Antibody variants against a Ferrimonas marina regulatory protein

An acidic aspartate sits in a loop between a helix and a strand of the target, the Ferrimonas marina protein annotated as "Transcriptional regulatory protein, C terminal". The binder is an antibody Fv whose heavy chain meets this loop. All structures and binding effects here are computed, not measured.

Target: MCNCDLKTRCAVAEFVASSDALVVSHNGKIYFPEKKQYLHVAHVRAMCLFASRVGQVVPVDVLKQYVWGNKEVSDPTVRGLIATLRLIARGSGRNLYTERGKGYLLVEAE

Starting binder: VH: DVQLQESGPSLVKPSQTLSLTCSVTGDSISSRFWSWIRKFPGNRLEYMGYVTKSGDAYYNPSLKSRISITRDTSKNQYYLDLNSVTTEDTATYYCANRHLHYWGQGTLVTVSA VL: DIVLTQSPATLSVTPGNSVSLSCRASQSIYSVLHWYQQKSHESPRLLIKFASTRISGIPSRFSGSGSGTDFTLSINSVETEDFGMYFCQQNLYEPFTFGGGTKLEIK

In silico complex, binder last:
């Protein structure tokens, strides 16, 4: 689910279309060939958040609330999501860094 | 900088296989998705398909099972094979990255008896 | 398949005048619409990506607008070097598709 204006602009759509990491099927599902998996809604939500905040640190609690809402999620679940997004970002000419004690940061690769 | 160059025959007979090579310089072929596009007489463009970094290929359904896109990372080249051609396959063929920012110069392939 | 319909098919203009080229998508492609110029005997050249982002080196007289299904390429004060074919292209939903093109020619 894209949390952008679905009728005008969507940061996820632009991210996916600029990526050499992802494939979009005719029914809108997003496939990640490197891991041979379709992206889950959590991945799509996180991508929307990070793509809308390139160059800005996203705190862990903001990420958790945006992606999972009020559900409690474990740190390993968050780290697993980030590990997958890091691979996707690298394939699109971007880097997803851990900012210790602050959160995560998506930047354009130099 | 990234540069692409098409090579292959300019004349192919009906029912044969059209085979083209794209030579890439300035980047590793394994670092991007790479595509083939063609332009028919009358200025109609068709996106034929692309190959991913893992070597999987995705094809325009209009070409069905006639098309194959492959690569050879050791030569930094990728290839188009189009089987069972007809005169309707006469076009200028371009190689390009998936996002169509870098293009080869194009090669005209005529299909005639 | 996403159909991109370009209009007009041919646009005749006197250099110095401004023009607008239309591209309409059969369903929403958000802003994932790109504009190309192709002159005789040349490869297509990317002008505008993602509806409105001008590519480095492209003159400022070129601009793009629109989102969803309706997109416009504007050329302010057309110069003689601008004549040729213009195509829109979407690469969000496979198969990726091009519009039929608009020929910009001297009046």
């Amino acid at each position: 689910m894209c949390n952008c204006d679905l009728k005008t602009r969507c940061a996820v759509a632009e991210f996916v279309a600029s990526s050499d990491a992802l494939v979009v099927s005719h029914n809108g599902k997003i496939y990640f060939p490197e891991k041979k998996q379709y992206l889950h809604v959590a991945h799509v939500r996180a991508m929307c958040l990070f793509a809308s905040r390139v160059g800005q640190v996203v705190p862990v609690d903001v990420l958790k609330q945006y992606v999972w809402g009020n559900k409690e999620v474990s740190d390993p679940t968050v780290r697993g999501l980030i590990a997958t997004l890091r691979l996707i970002a690298r394939g699109s000419g971007r880097n997803l860094y851990t900012e210790r004690g602050k959160g995560y940061l998506l930047v354009e690769a130099e | 900088d990234v540069q692409l160059q098409e090579s292959g025959p300019s004349l192919v007979k009906p029912s044969q296989t059209l085979s083209l090579t794209c030579s890439v310089t300035g980047d590793s072929i394994s670092s991007r998705f790479w595509s083939w596009i063609r332009k028919f007489p009358g200025n109609r463009l068709e996106y034929m398909g692309y190959v991913t970094k893992s070597g999987d290929a995705y094809y325009n359904p209009s070409l069905k099972s006639r098309i194959s896109i492959t690569r050879d990372t050791s030569k930094n080249q990728y290839y188009l094979d189009l089987n069972s051609v007809t005169t309707e396959d006469t076009a200028t063929y371009y190689c390009a990255n998936r996002h169509l920012h870098y293009w080869g110069q194009g090669t005209l392939v005529t299909v005639s008896a | 398949d996403i159909v991109l319909t370009q209009s007009p098919a041919t646009l005749s203009v006197t250099p110095g005048n401004s023009v607008s080229l239309s591209c309409r998508a059969s369903q929403s492609i958000y802003s994932v619409l790109h504009w190309y110029q192709q002159k005789s005997h040349e490869s297509p050249r990317l002008l505008i990506k993602f509806a409105s982002t001008r590519i480095s080196g492209i003159p400022s007289r070129f601009s793009g607008s629109g989102s969803g299904t309706d997109f416009t390429l504007s050329i302010n004060s057309v110069e003689t070097e601008d004549f040729g074919m213009y195509f829109c292209q979407q690469n969000l939903y496979e198969p990726f598709t091009f519009g039929g093109g608009t020929k910009l020619e001297i009046k």

Numbering runs sequentially along each chain rather than following an antibody scheme. Binder residues are marked heavy or light, and all others belong to the target. The aspartate is D20, contacted at the start by heavy F33, K53 and H99, while the light chain lies against the helix carrying target A13 and A17. Each variant is compared with the reference, the best design so far.

The first variant has Y to Q at light position 93, and it is predicted to bind more favorably than the reference. In CDR-L3, the tyrosine only grazes target V24, S25 and G28, and the glutamine just as lightly brushes V24, S25 and H26. Light Y30 and V32 lose some helix packing, so the contacts do not explain the gain. The edit is carried forward.

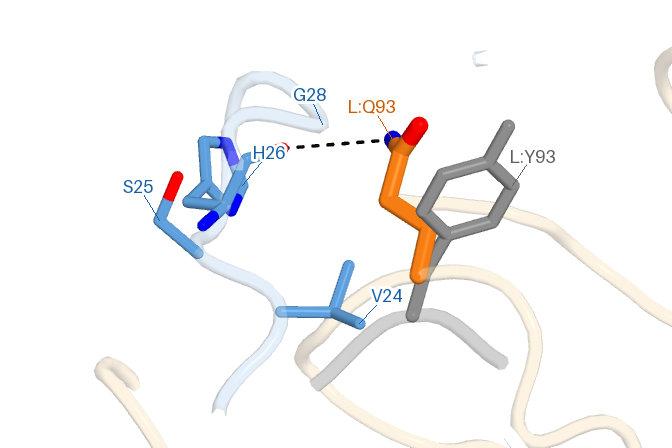
Y to Q at light position 93 near target V24, S25, H26 and G28, with the old side chain gray, the new one orange and the target blue. Dashes in these pictures mark polar contacts in a single prediction; the discussion ignores those that don't recur across predictions.

Next come D to N at heavy position 56, H to T at heavy position 99 and E to I at light position 94, together predicted to weaken binding. Heavy H99, in CDR-H3, hydrogen bonds to target D20 and the backbone of A17 and S18, whereas the shorter threonine scarcely reaches A17. Light position 94 shifts its backbone bond from target H26 to V24, and heavy position 56 has no steady contact either way. Losing the histidine is the likeliest cost.

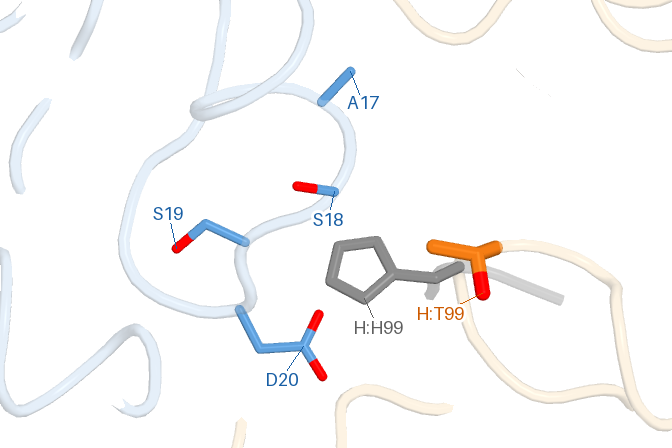
H to T at heavy position 99, beside target A17 through D20.

With D to N at heavy position 56, Y to F at light position 30 and S to I at light position 31, the predicted advantage goes to the variant. In CDR-L1, light F30 packs against target C2, C10 and A13, where tyrosine reached only C10. Light I31 lies against target R9 and E14, whose carbon stems can accept a nonpolar partner better than their charges suggest. Heavy N56 now bonds to the target P33 backbone, and its CDR-H2 neighbors engage E34. The three edits share the credit and join the reference.

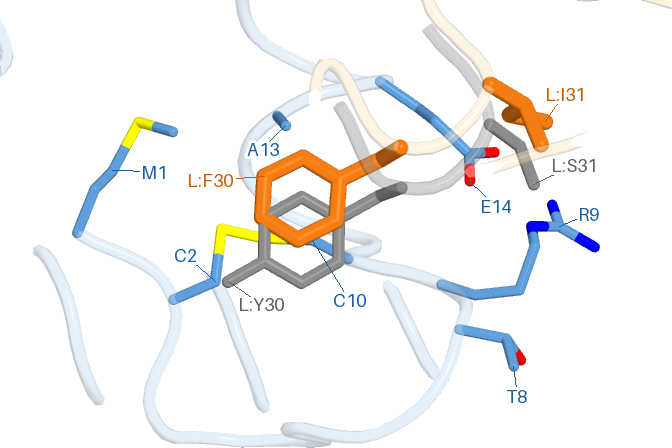
Y to F at light position 30 and S to I at light position 31, near target C2, R9, C10, A13 and E14.

In the presence of K to L at heavy position 53 and F to Y at light position 50, modelled binding appears greatly diminished. Leucine keeps a backbone bond to target E34 but loses the lysine's contacts with D20 and G91, and removes a positive charge near two acids. In CDR-L2, light F50 covers target E14, A17 and S18, while tyrosine covers only S18, perhaps because its hydroxyl fits poorly against the helix.

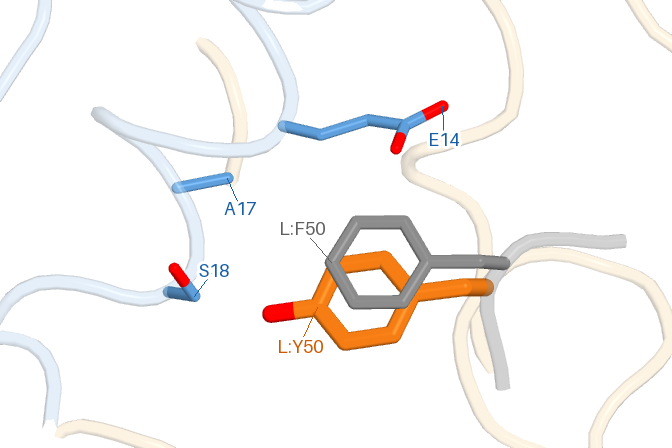
F to Y at light position 50, with target E14, A17 and S18.

A variant with S to N at light position 28 and F to W at light position 96 is computed to bind more favorably than the reference. Neither old residue has a steady contact. The asparagine's amide reaches the backbone of target K7, and the larger tryptophan ring, in CDR-L3, rests on V23. Both plausibly bridge gaps, and both are kept.

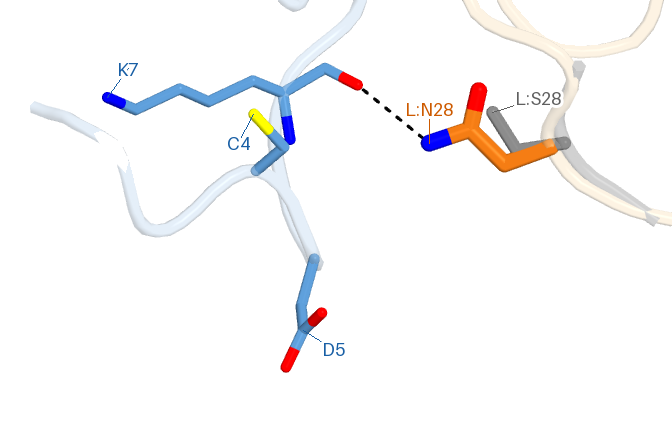
S to N at light position 28, near target C4, D5 and K7.

Combining F to I at heavy position 33, T to Y at heavy position 52 and L to Y at light position 92 is predicted to weaken binding. Heavy F33, in CDR-H1, spans target D20, A21 and P33 and bonds to D20 through its own backbone; isoleucine keeps only the D20 packing. Heavy Y52 packs against target P33 and E34 but gives up threonine's hydrogen bond to E34. Added packing between light Y92 and target A13 apparently does not compensate.

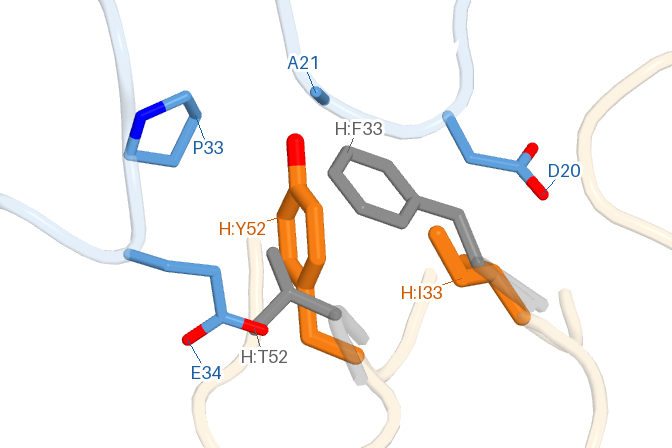
F to I at heavy position 33 and T to Y at heavy position 52, with target D20, A21, P33 and E34.

For N to G at light position 28 with I to M at light position 31, the predicted advantage lies with the reference. Glycine has no side chain to bond to target K7, and methionine keeps R9 but loses E14. Between them, light F30 slips off target K7 and T8, suggesting that these loop residues support one another.

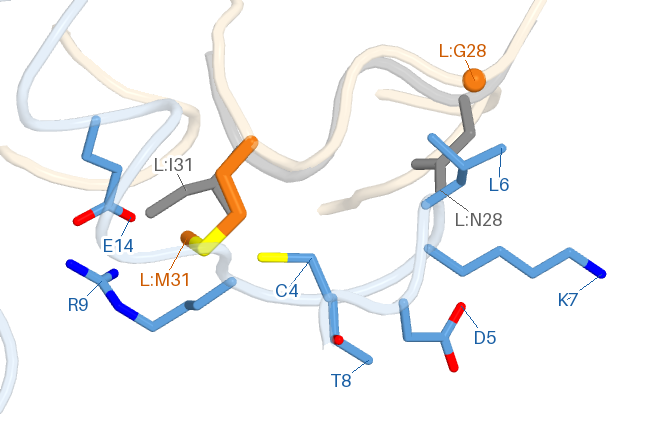
N to G at light position 28 and I to M at light position 31, with target C4 through R9 and E14.

With F to Y at heavy position 33 and L to Y at light position 92, modelled binding appears diminished. Heavy Y33 bonds to the backbone of target D20 and A21, and light Y92 packs against M1 and A13. However, heavy K53 lets go of target D20 and light N28 of K7. New contacts may come at the expense of existing ones.

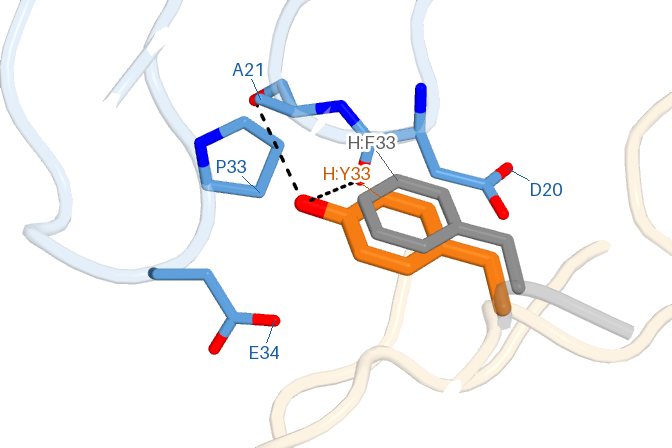
F to Y at heavy position 33, near target D20, A21, P33 and E34.

Given K to D at heavy position 53 and E to I at light position 94, the variant is computed to bind far less favorably than the reference. Light I94 preserves the glutamate's packing on target V23 and S25 and its backbone bond to V24. Heavy D53 loses all steady contact. Repulsion from target D20 and E34 is the natural suspect, though the edit is not isolated.

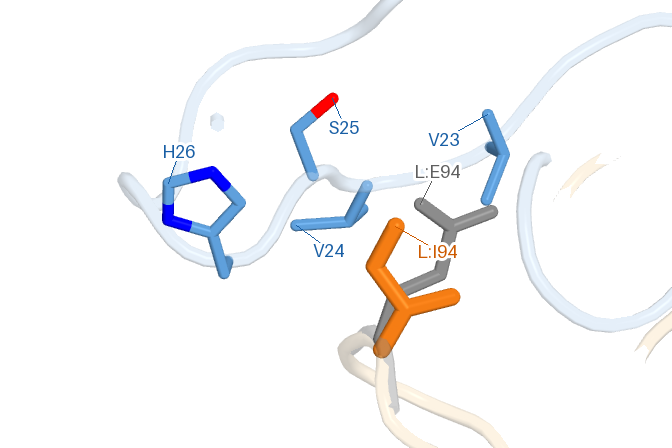
E to I at light position 94, along target V23 through H26.

Three heavy-chain edits, F to Y at position 33, T to R at position 52 and R to H at position 98, are predicted to weaken binding sharply. Heavy R98, in CDR-H3, bonds to the backbone of target V16, S19 and L22, a job suited to arginine's reach and multiple donors. Histidine merely packs against D20. Heavy R52 loses the bond to target E34 despite its complementary charge, and heavy Y33 retains only D20.

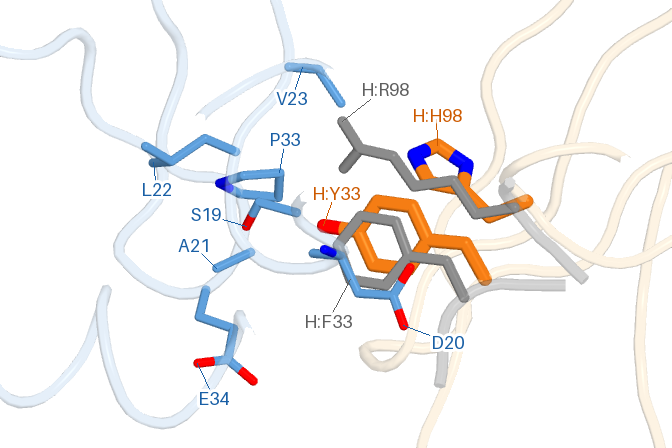
R to H at heavy position 98 and F to Y at heavy position 33, with target S19 through V23, P33 and E34.

Comparing I to R at light position 31 plus F to H at light position 50 with the reference, the prediction favors the reference. The arginine keeps isoleucine's packing on target R9 and forms a salt bridge with E14, but puts its charge close to that of R9. The smaller, more polar histidine only skims the helix patch that light F50 covers. Either could outweigh the salt bridge.

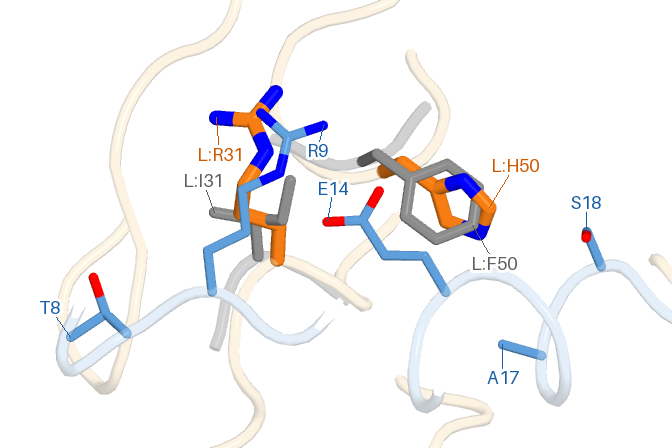
I to R at light position 31 and F to H at light position 50, with target T8, R9, E14, A17 and S18.

With F to L at light position 30 alone, modelled binding appears diminished. The phenylalanine nestles among target C4, K7, T8, R9, C10 and A13, while leucine touches only T8. This spot seems to need the breadth of a ring as well as nonpolar character.

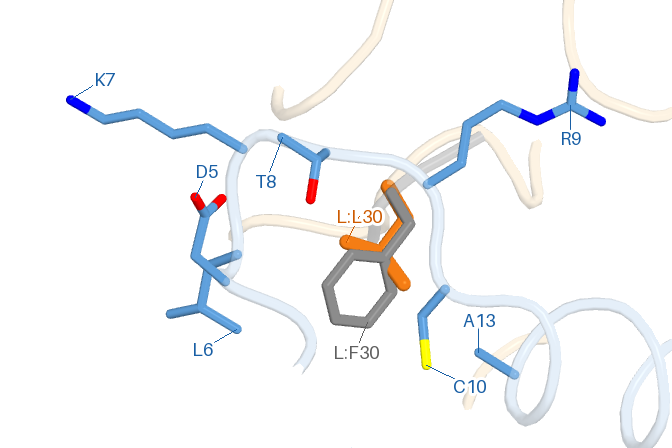
F to L at light position 30, beside target D5 through C10 and A13.

A variant with F to L at heavy position 33 and R to K at heavy position 98 is predicted to bind about as favorably as the reference. Leucine packs only against target D20, lysine keeps just the S19 backbone bond, and heavy K53 loses D20. New contacts from heavy T52 and H99 may compensate, but the tie is not well explained. The reference stays.

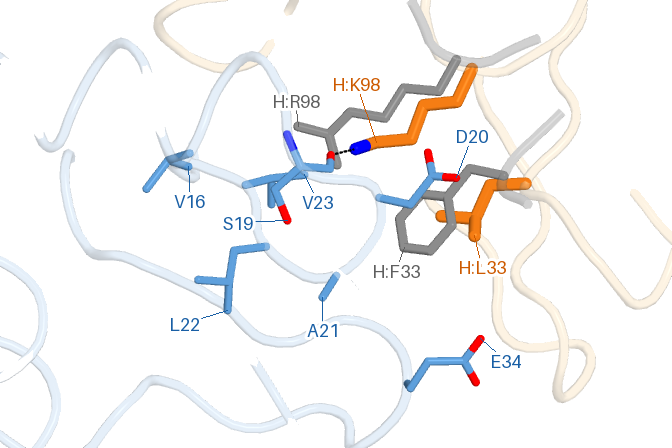
R to K at heavy position 98 and F to L at heavy position 33, with target V16, S19 through V23 and E34.

Together, H to S at heavy position 99 and E to N at light position 94 are predicted to weaken binding greatly. The edits replace the histidine that grips the target A17 to S19 backbone and the glutamate lying along V23 to S25. The variant cannot be placed reliably on the target, so its contacts and the cause remain uncertain.

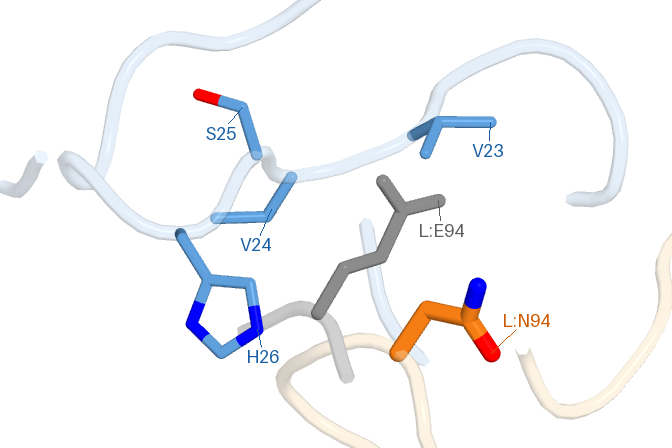
E to N at light position 94, with target V23 through H26.

For F to N at heavy position 33, the predicted advantage goes to the reference by a wide margin. Asparagine bonds to the target D20 backbone but abandons A21 and P33, and heavy T52 loses its bond to E34. Leucine also sheds that packing yet ties alongside another edit, so the smaller size and polarity of asparagine may be the problem.

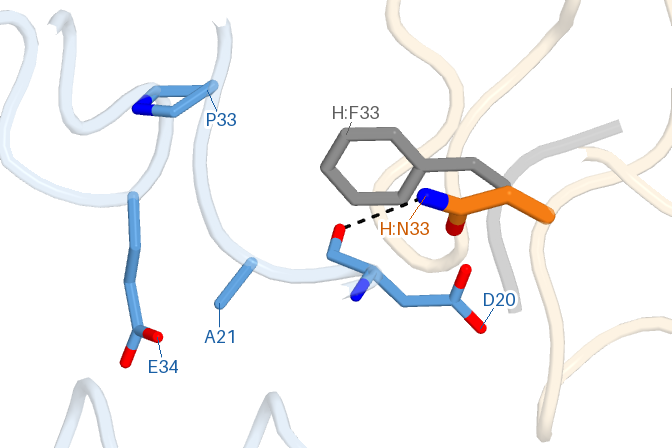
F to N at heavy position 33, near target D20, A21, P33 and E34.

The best design overall carries heavy N56 and light N28, F30, I31, Q93 and W96. It has a confidently modelled interface and is predicted to bind far better than the start.

Final binder: VH: DVQLQESGPSLVKPSQTLSLTCSVTGDSISSRFWSWIRKFPGNRLEYMGYVTKSGNAYYNPSLKSRISITRDTSKNQYYLDLNSVTTEDTATYYCANRHLHYWGQGTLVTVSA VL: DIVLTQSPATLSVTPGNSVSLSCRASQNIFIVLHWYQQKSHESPRLLIKFASTRISGIPSRFSGSGSGTDFTLSINSVETEDFGMYFCQQNLQEPWTFGGGTKLEIK

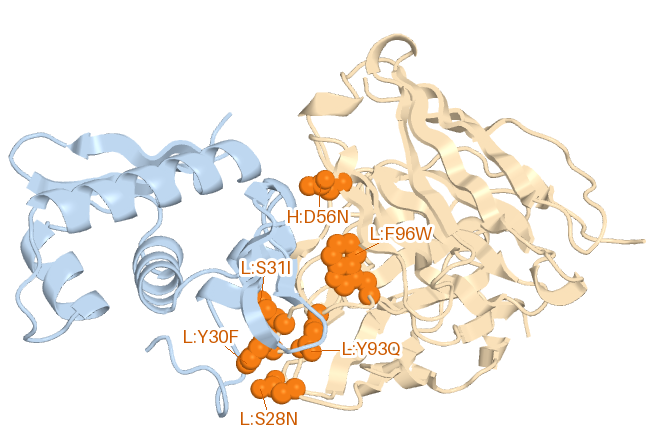
The final complex, with the target pale blue, the binder pale orange and side chains that differ from the start as orange spheres.

Around target D20 and E34, the predictions favor phenylalanine at heavy 33, a small hydrogen-bonding residue at heavy 52 and a positive one at heavy 53. The backbone from target V16 to L22 suits a long basic donor at heavy 98 and histidine at heavy 99. Along the target's helix and preceding loop, they favor phenylalanine at light 30 and 50 and isoleucine at light 31, with tryptophan at light 96 over V23 and amides at heavy 56 and light 28 and 93. They disfavor a small polar residue at heavy 33 and leucine at light 30. Less certainly, because these edits come in groups, they also disfavor an acid at heavy 53, short side chains at heavy 99, more polar rings at light 50 and positive charge beside target R9.